Interviewer: The target is the bacterial flagellar biosynthesis regulator FlhF, or possibly one domain of it. The binder is a nanobody of 124 residues, and both chains are numbered sequentially from their first residue.
Target sequence: MFNNPLKAYQAVESATLDGRALEASLLIKSAARMAAVQQNWDAPEREAMLDESLRYNLRLWTVFQAEMANKDNPIPAEIKRNLLSLSAFVDKRTFEAISYPEPAKLDILIAINRNIAAGLQPVSNSAVAP
Starting nanobody sequence: QVQLQESGGGLVQTGGSLRLSCKASGRTSSINSMAWSRQAPGKQREFVASILLGNGITYYSGSVKGRFTVSRDNAKETVYLQMNDLKPEDSAVYYCAARAVYSSGGELVVEFYWGRGTQVTVSS

Predicted starting complex, target first:
């Protein structure tokens, strides 16, 4: 059982915290890494930073793809379908960004991560900062 | 660890069809998705189509949607690009790409692999 690396990874992520809260924090971290690449597009290490940030983001979305394909997952089918479509888009945009890097290509990846993360956290109105 | 070999390119007249193949070899069980991109002389490389191998979800660029179809043959470890109603603006070198995911030391590792490309030329 625990010699299956994907299952072990998923078990640790889900069992140690509310999986949704942990997933949200990782999505925010990934968005921040991609935004840092955008803000440092002319840096000499930009190519390596871009590659690292996109690989990190794809690791997260690969886990989400596996969770959404798991029929024992209690998430409503419509939400699973939408998240799978988003994961396919994330995959597609990543191929585009690697094929011809432009900082604007990261905009939608950053936005997707932030929006999904907000939906995974307990609802709080934006009145936290009145 | 993954090698990609494109084939099926060539010369075809406007309105014609071609089927490109991308055969994967090596650590192919680790491949999560495959994609096609293309580059014409003097133009930037552009995304054409992709497929997630776990669930079969596909994406197409707007310029090829409705004319091109990406598909997979699991037994041959091959992804295809069926190109119908070809236009001169489809002339390019077509590249296959793969994204692999595997576990190393308890962590997921993502790797990208690229083919060498195959030329498609559509004559008027």
């Amino acid at each position: 059982m625990f010699n299956n690396p994907l299952k072990a990874y998923q078990a640790v992520e889900s069992a140690t915290l509310d999986g949704r809260a942990l997933e949200a924090s990782l999505l925010i971290k990934s968005a921040a890494r991609m935004a840092a690449v955008q803000q440092n597009w002319d840096a000499p290490e930009r190519e390596a930073m871009l590659d690292e940030s996109l690989r990190y983001n794809l690791r997260l979305w690969t886990v989400f793809q596996a969770e959404m394909a798991n029929k024992d997952n209690p998430i409503p089918a419509e939400i699973k379908r939408n998240l799978l479509s988003l994961s396919a888009f994330v995959d597609k945009r990543t191929f585009e960004a690697i094929s011809y890097p432009e900082p604007a290509k990261l905009d939608i990846l950053i936005a997707i991560n932030r929006n999904i993360a907000a939906g995974l956290q307990p609802v709080s109105n934006s009145a936290v900062a009145p | 660890q993954v090698q990609l070999q494109e084939s099926g390119g060539g010369l075809v007249q406007t309105g014609g069809s071609l089927r490109l193949s991308c055969k994967a070899s090596g650590r192919t069980s680790s491949i999560n998705s495959m994609a096609w991109s293309r580059q014409a002389p003097g133009k930037q490389r552009e995304f054409v189509a992709s497929i997630l191998l776990g669930n079969g979800i596909t994406y197409y660029s707007g310029s090829v949607k409705g004319r091109f179809t990406v598909s997979r043959d699991n037994a041959k470890e091959t992804v295809y690009l069926q190109m119908n109603d070809l236009k001169p603006e489809d002339s390019a070198v077509y590249y296959c790409a793969a994204r692999a995911v595997y576990s190393s030391g308890g962590e997921l590792v993502v790797e990208f692999y690229w083919g060498r490309g195959t030329q498609v030329t559509v004559s008027s």
What does the site on the target look like?

Designer: It is mostly helical. One stretch offers R55, L58, R59 and T62, and another runs from S85 to S99, with D91, K92, F95 and I98 along it. So greasy side chains sit among charged ones: L58, F95 and I98 are the greasy part, R55 and R59 are positive, and D91 is negative. Both the structures and the verdicts on binding here are computed from models of the complex; none of it is measured.

Interviewer: And how does the starting nanobody sit on it?

Designer: In the model, CDR3 does much of the work. Its F112 lies against R55, L58, T94, F95 and I98, V110 covers R55, L58 and R59, and R99 pairs with D91. CDR2 brings L52, I57 and Y59 to the S85 to K92 stretch, and S33 in CDR1 hydrogen-bonds to D91.

Interviewer: The first step is L52R, in CDR2. How does it fare?

Designer: It is predicted to diminish binding, so the start remains the working design. L52 rests on the target's Q65, A88 and D91. R52 makes a salt bridge with D91 and hydrogen bonds to Q65 and S87, which looks richer. Elsewhere, though, the binder's E107 loses its salt bridge with the target's R59. That loss may offset the gain, but the contacts don't settle it.

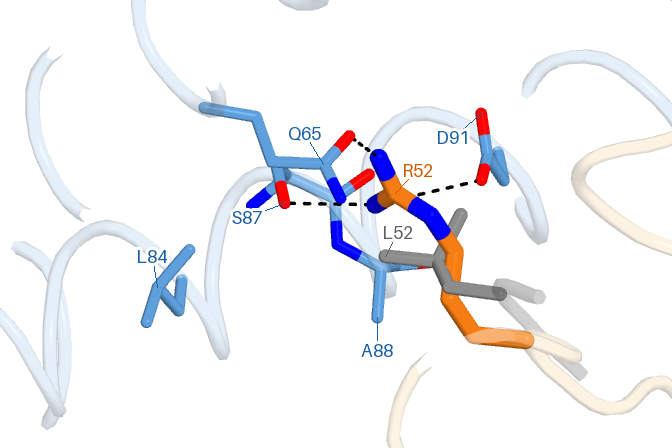
L52R in close-up, with the old side chain in gray, the new one in orange and the target's Q65, L84, S87, A88 and D91 in blue. Dashes in these pictures mark polar contacts in a single prediction; the text goes by what most predictions agree on, which may be fewer bonds.

Interviewer: Next is V110Y, in CDR3.

Designer: This change is expected to hurt binding badly, and it is dropped. V110 packs against the target's R55, L58 and R59, and its backbone hydrogen-bonds to R55. With Y110, the model finds no placement it can trust. A likely reason is size: tyrosine is much larger than valine, and this spot may not have the room.

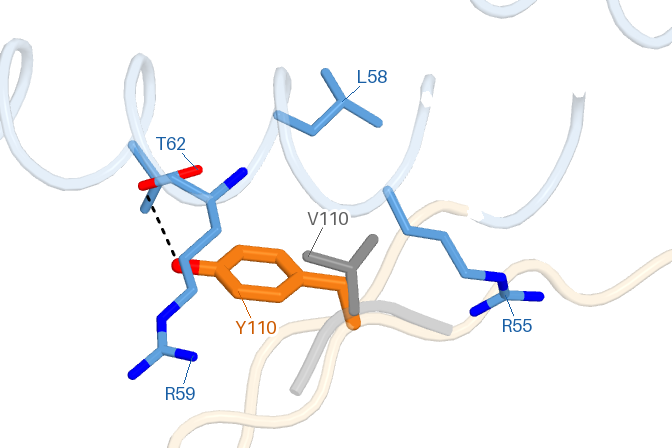
V110Y in close-up, with the target's R55, L58, R59 and T62.

Interviewer: Two residues along is F112. What does F112D do?

Designer: Binding is predicted to drop sharply, and the working design stays as it is. F112 covers the target's R55, L58, T94, F95 and I98, a broad and largely greasy contact. D112 leaves the model without a dependable pose. Aspartate is small and charged, so it probably can't replace an aromatic ring against L58, F95 and I98, even with R55 nearby.

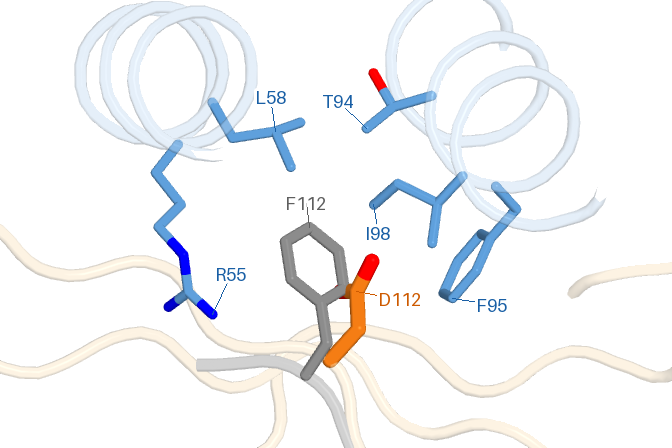
F112D laid onto the earlier design's pose, with the target's R55, L58, T94, F95 and I98.

Interviewer: Now CDR1. S33Q keeps a polar side chain but makes it longer.

Designer: It is expected to hurt a great deal, and it is not kept. S33 is a small residue that hydrogen-bonds to the target's D91. Q33 could in principle do the same, yet no reliable pose emerges. The added length is the likeliest problem.

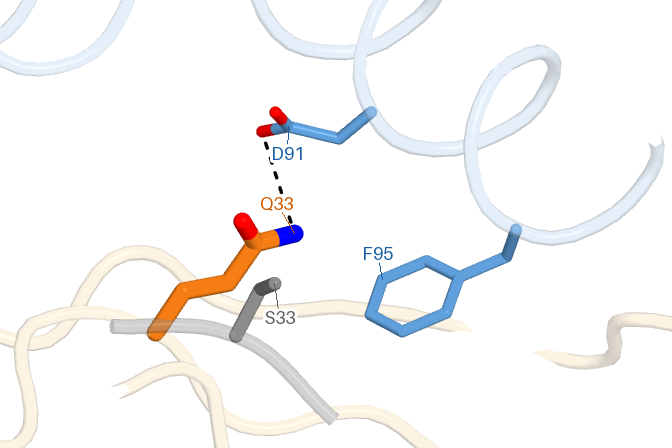
S33Q in close-up, with the target's D91 and F95.

Interviewer: And S33L, at the same position?

Designer: That is also predicted to diminish binding severely, so S33 stays. Leucine can't make the hydrogen bond to D91, and again the model can't place the complex with confidence. Since glutamine is polar and leucine is not, what the two share is being bigger than serine, which points to a tight spot.

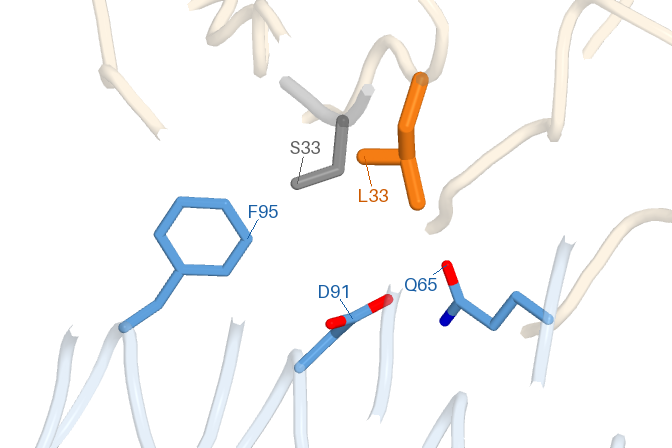
S33L in close-up, with the target's Q65, D91 and F95.

Interviewer: N32P is right beside it in CDR1. What happens there?

Designer: It is predicted to boost binding, and it becomes the working design. N32 only grazes the target's T62 and Q65, and P32 has no lasting contact at all, so the benefit isn't local. The whole pose shifts: the binder's A24 and T28 now reach the target's F2, and the T28 side chain hydrogen-bonds to the backbone of M1, while E107 gives up its salt bridge with R59. Proline stiffens a loop, which may favor the new pose, but the contacts don't prove it.

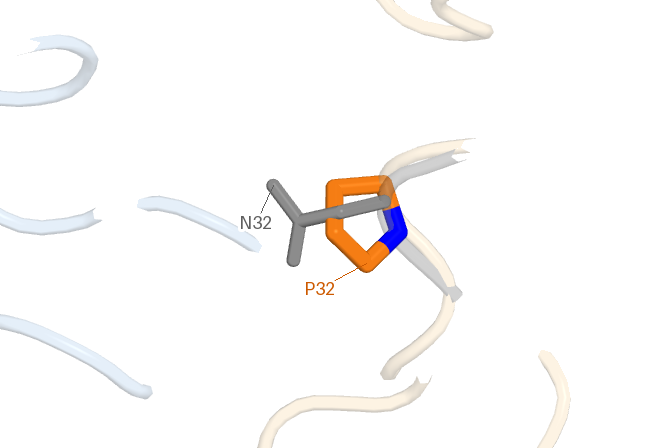
N32P, with the old binder laid onto the new pose; no target residue is close enough to be drawn.

Interviewer: With P32 in place, the next step is Y59V, in CDR2.

Designer: This one is expected to hurt binding badly, and it is rejected. Y59 packs on the target's A88, F89 and K92, and its side chain hydrogen-bonds to the backbone of S85 and F89. V59 yields no trustworthy pose. Valine has neither the ring nor the hydroxyl, so both kinds of contact are probably lost.

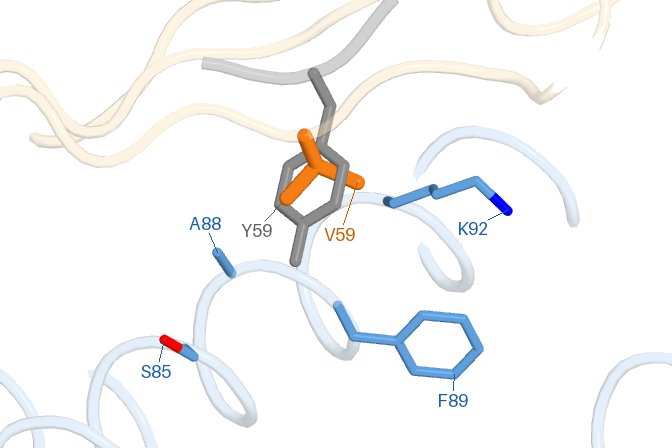
Y59V in close-up, with the target's S85, A88, F89 and K92.

Interviewer: Y59R keeps the length and the ability to hydrogen-bond. Does that matter?

Designer: It is still predicted to diminish binding, though less drastically than valine, and Y59 remains. R59 in the binder hydrogen-bonds to S85, both side chain and backbone, and packs on A88 and K92, but it loses F89. E107 regains its salt bridge with the target's own R59, while S37 and W114 lose contacts with S99 and I98. Arginine has no aromatic ring and brings a positive charge close to K92, which may be why it falls short.

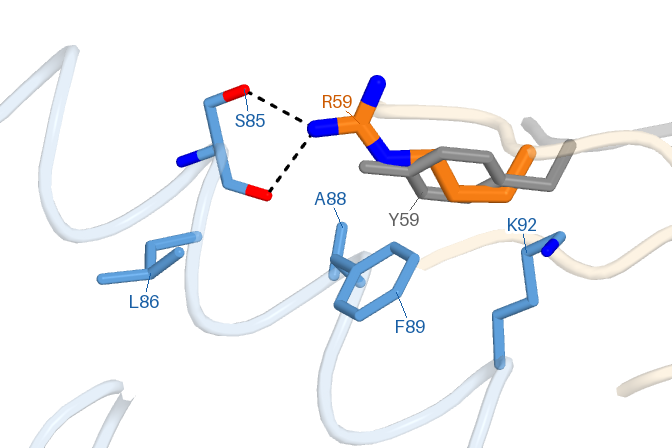
Y59R in close-up, with the target's S85, L86, A88, F89 and K92.

Interviewer: L52R comes back here, this time on the design that carries N32P.

Designer: Now it is predicted to boost binding, and it joins P32 in the working design. L52 packs on A88 and D91. R52 keeps A88, forms a salt bridge with D91 and hydrogen-bonds to S87. S33 also gains packing on D91 and F95, and R99 on F95, while F112 loses F95. The opposite charges of arginine and D91 suit each other, but that was equally true the first time. One difference is that the E107 salt bridge is already absent here, so it can't be lost again; whether that explains the reversal is uncertain.

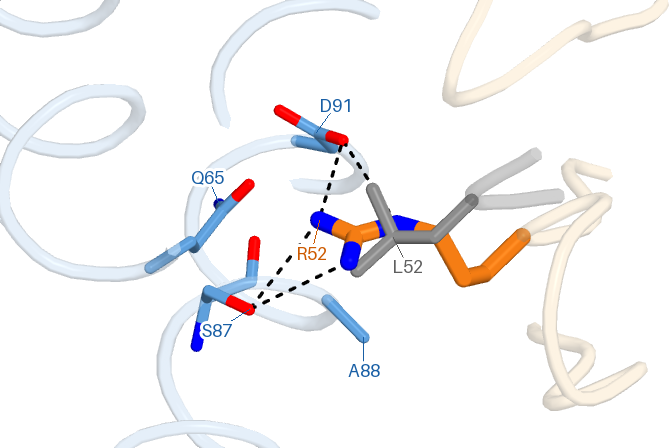
L52R in close-up on the design with P32, with the target's Q65, S87, A88 and D91.

Interviewer: Back to CDR3 for V110L, a greasy residue for a greasy residue.

Designer: It is expected to hurt binding badly, and V110 stays. Valine packs on R55, L58 and R59; with L110 the model has no pose to rely on. Leucine keeps the greasy character and adds only a little bulk, so the fit here is probably close.

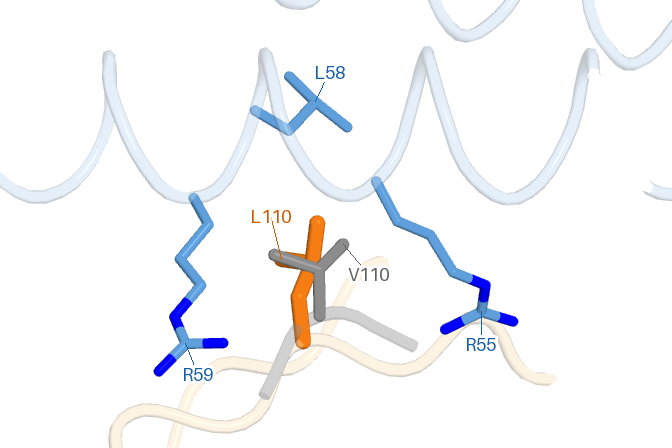
V110L in close-up, with the target's R55, L58 and R59.

Interviewer: What about I57L, in CDR2?

Designer: It is predicted to leave binding about where it was, so it isn't carried forward. I57 packs on the target's A88, and L57 packs on A88 and S85. The two side chains are alike in size and greasiness, which fits a near tie.

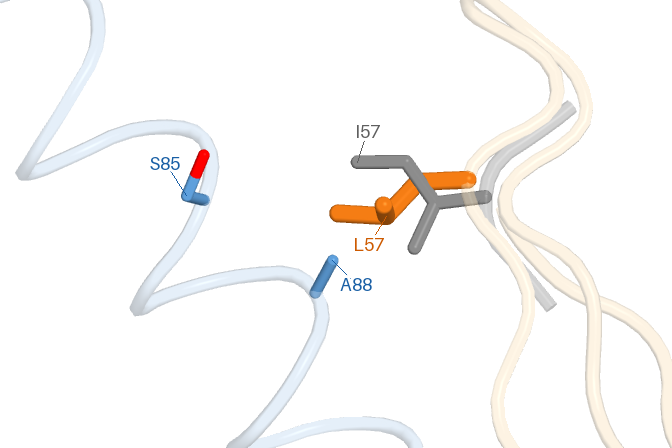
I57L in close-up, with the target's S85 and A88.

Interviewer: V110Q puts a polar side chain at that CDR3 position.

Designer: It is predicted to diminish binding, though not as severely as tyrosine or leucine, and it is set aside. The backbone of Q110 hydrogen-bonds to R55, but its packing shrinks to L58 alone. The pose moves as well: S33 and R99 lose F95, and F112 gains F95 but loses R55. Glutamine is also larger than valine, so size remains a plausible common thread.

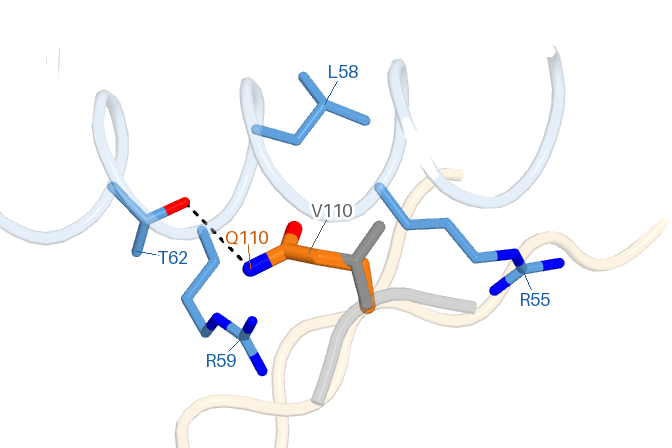
V110Q in close-up, with the target's R55, L58, R59 and T62.

Interviewer: R99Y, also in CDR3, gives up a charge that pairs with D91. What is the result?

Designer: Binding is predicted to improve, and Y99 enters the working design. R99 packs on L58 and F95, hydrogen-bonds to T62 and makes a salt bridge with D91. Y99 still packs on L58 and F95, adds D91 to its packing, and swaps the salt bridge for a hydrogen bond to D91. F112 gains D51 and W114 gains S99, while R52 loses its hydrogen bonds to S87. An aromatic ring probably suits the greasy L58 and F95 better than a charged chain does.

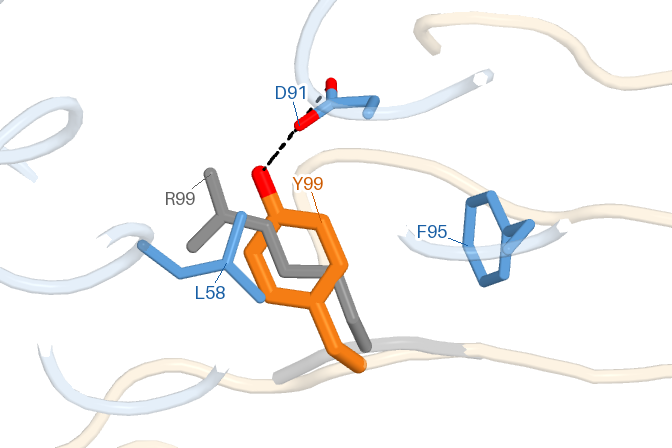
R99Y, with the old binder laid onto the new pose, and the target's L58, D91 and F95.

Interviewer: S29L is in CDR1, toward the start of the target chain.

Designer: No real difference is predicted, so S29 is kept. Serine makes only marginal contact with the target's M1, F2 and N3, and leucine has an equally faint touch on M1 and A11. With so little contact either way, the residue probably carries little weight.

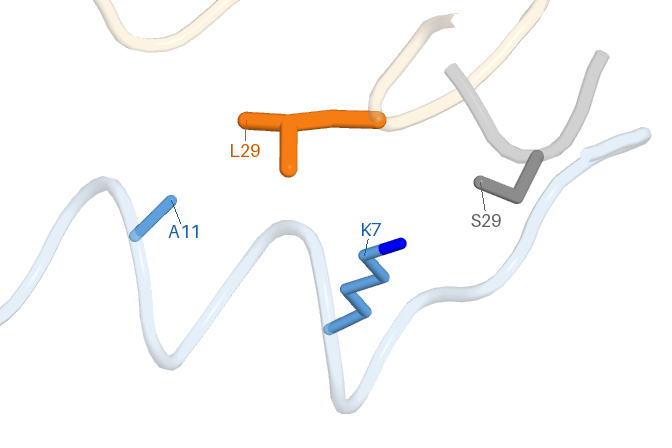
S29L, with the old binder laid onto the new pose, and the target's K7 and A11.

Interviewer: V110R brings a positive charge to position 110.

Designer: It is expected to hurt binding badly, and valine holds its place. V110 packs on R55, L58 and R59, with its backbone hydrogen-bonded to R55. R110 keeps no lasting contact with the target, and the pose shifts. R45 loses its hydrogen bonds to the backbone of I98 and S99, and R52 loses its packing on A88. A large, positive side chain beside two target arginines is likely to be repelled.

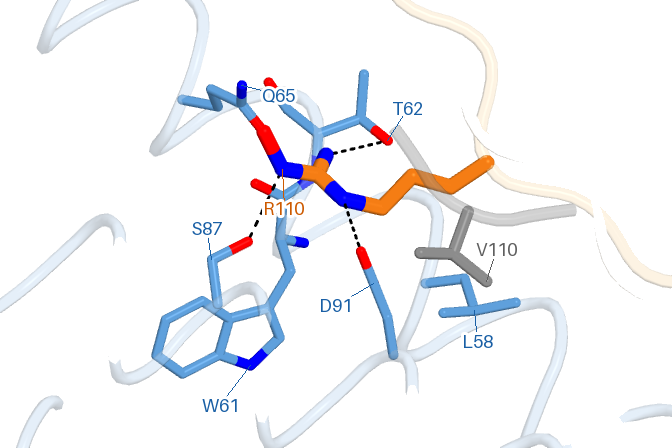
V110R, with the old binder laid onto the new pose, and the target's L58, W61, T62, Q65, S87 and D91.

Interviewer: And T28E, in CDR1?

Designer: It is predicted to make no clear difference, and T28 stays. Neither side chain has a lasting contact with the target in these poses. R52 trades a hydrogen bond to Q65 for packing on it, and Y99 loses its packing on F95. A residue this far from the target probably has little direct influence.

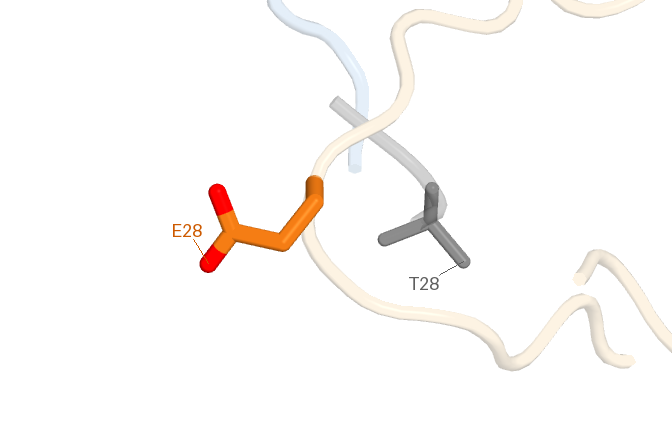
T28E, with the old binder laid onto the new pose; no target residue is close enough to be drawn.

Interviewer: Where does that leave the design?

Designer: The best design carries N32P, L52R and R99Y, and is predicted to bind far better than the start, with a confidently modeled interface.
Final nanobody sequence: QVQLQESGGGLVQTGGSLRLSCKASGRTSSIPSMAWSRQAPGKQREFVASIRLGNGITYYSGSVKGRFTVSRDNAKETVYLQMNDLKPEDSAVYYCAAYAVYSSGGELVVEFYWGRGTQVTVSS

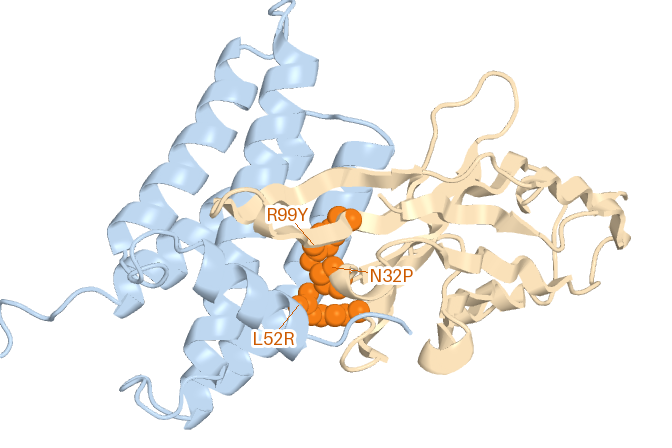
The whole final complex, with the target in pale blue, the binder in pale orange and the side chains that differ from the start as orange spheres.

Interviewer: So what does this target want from a binder?

Designer: The predictions favor an aromatic residue at 112, against L58 and I98, though aspartate is the only alternative tried there. They favor tyrosine at 59, where valine and arginine both fall short beside A88, F89 and K92. Position 110 wants valine: tyrosine, leucine, glutamine and arginine are all larger, and all are predicted to be worse. Position 33 wants a small polar residue near D91, since glutamine and leucine both fail.

At 99, tyrosine is preferred over arginine, covering L58 and F95 while still bonding to D91. Arginine at 52 suits D91, but only once P32 is present, so that advice depends on context. Proline at 32 helps without touching the target, for reasons that stay unclear. Isoleucine and leucine are interchangeable at 57, and the changes tried at 28 and 29 hardly matter. What to avoid, on these predictions, is extra bulk at 33 or 110, a positive charge beside R55 and R59, and an acid in place of the ring at 112.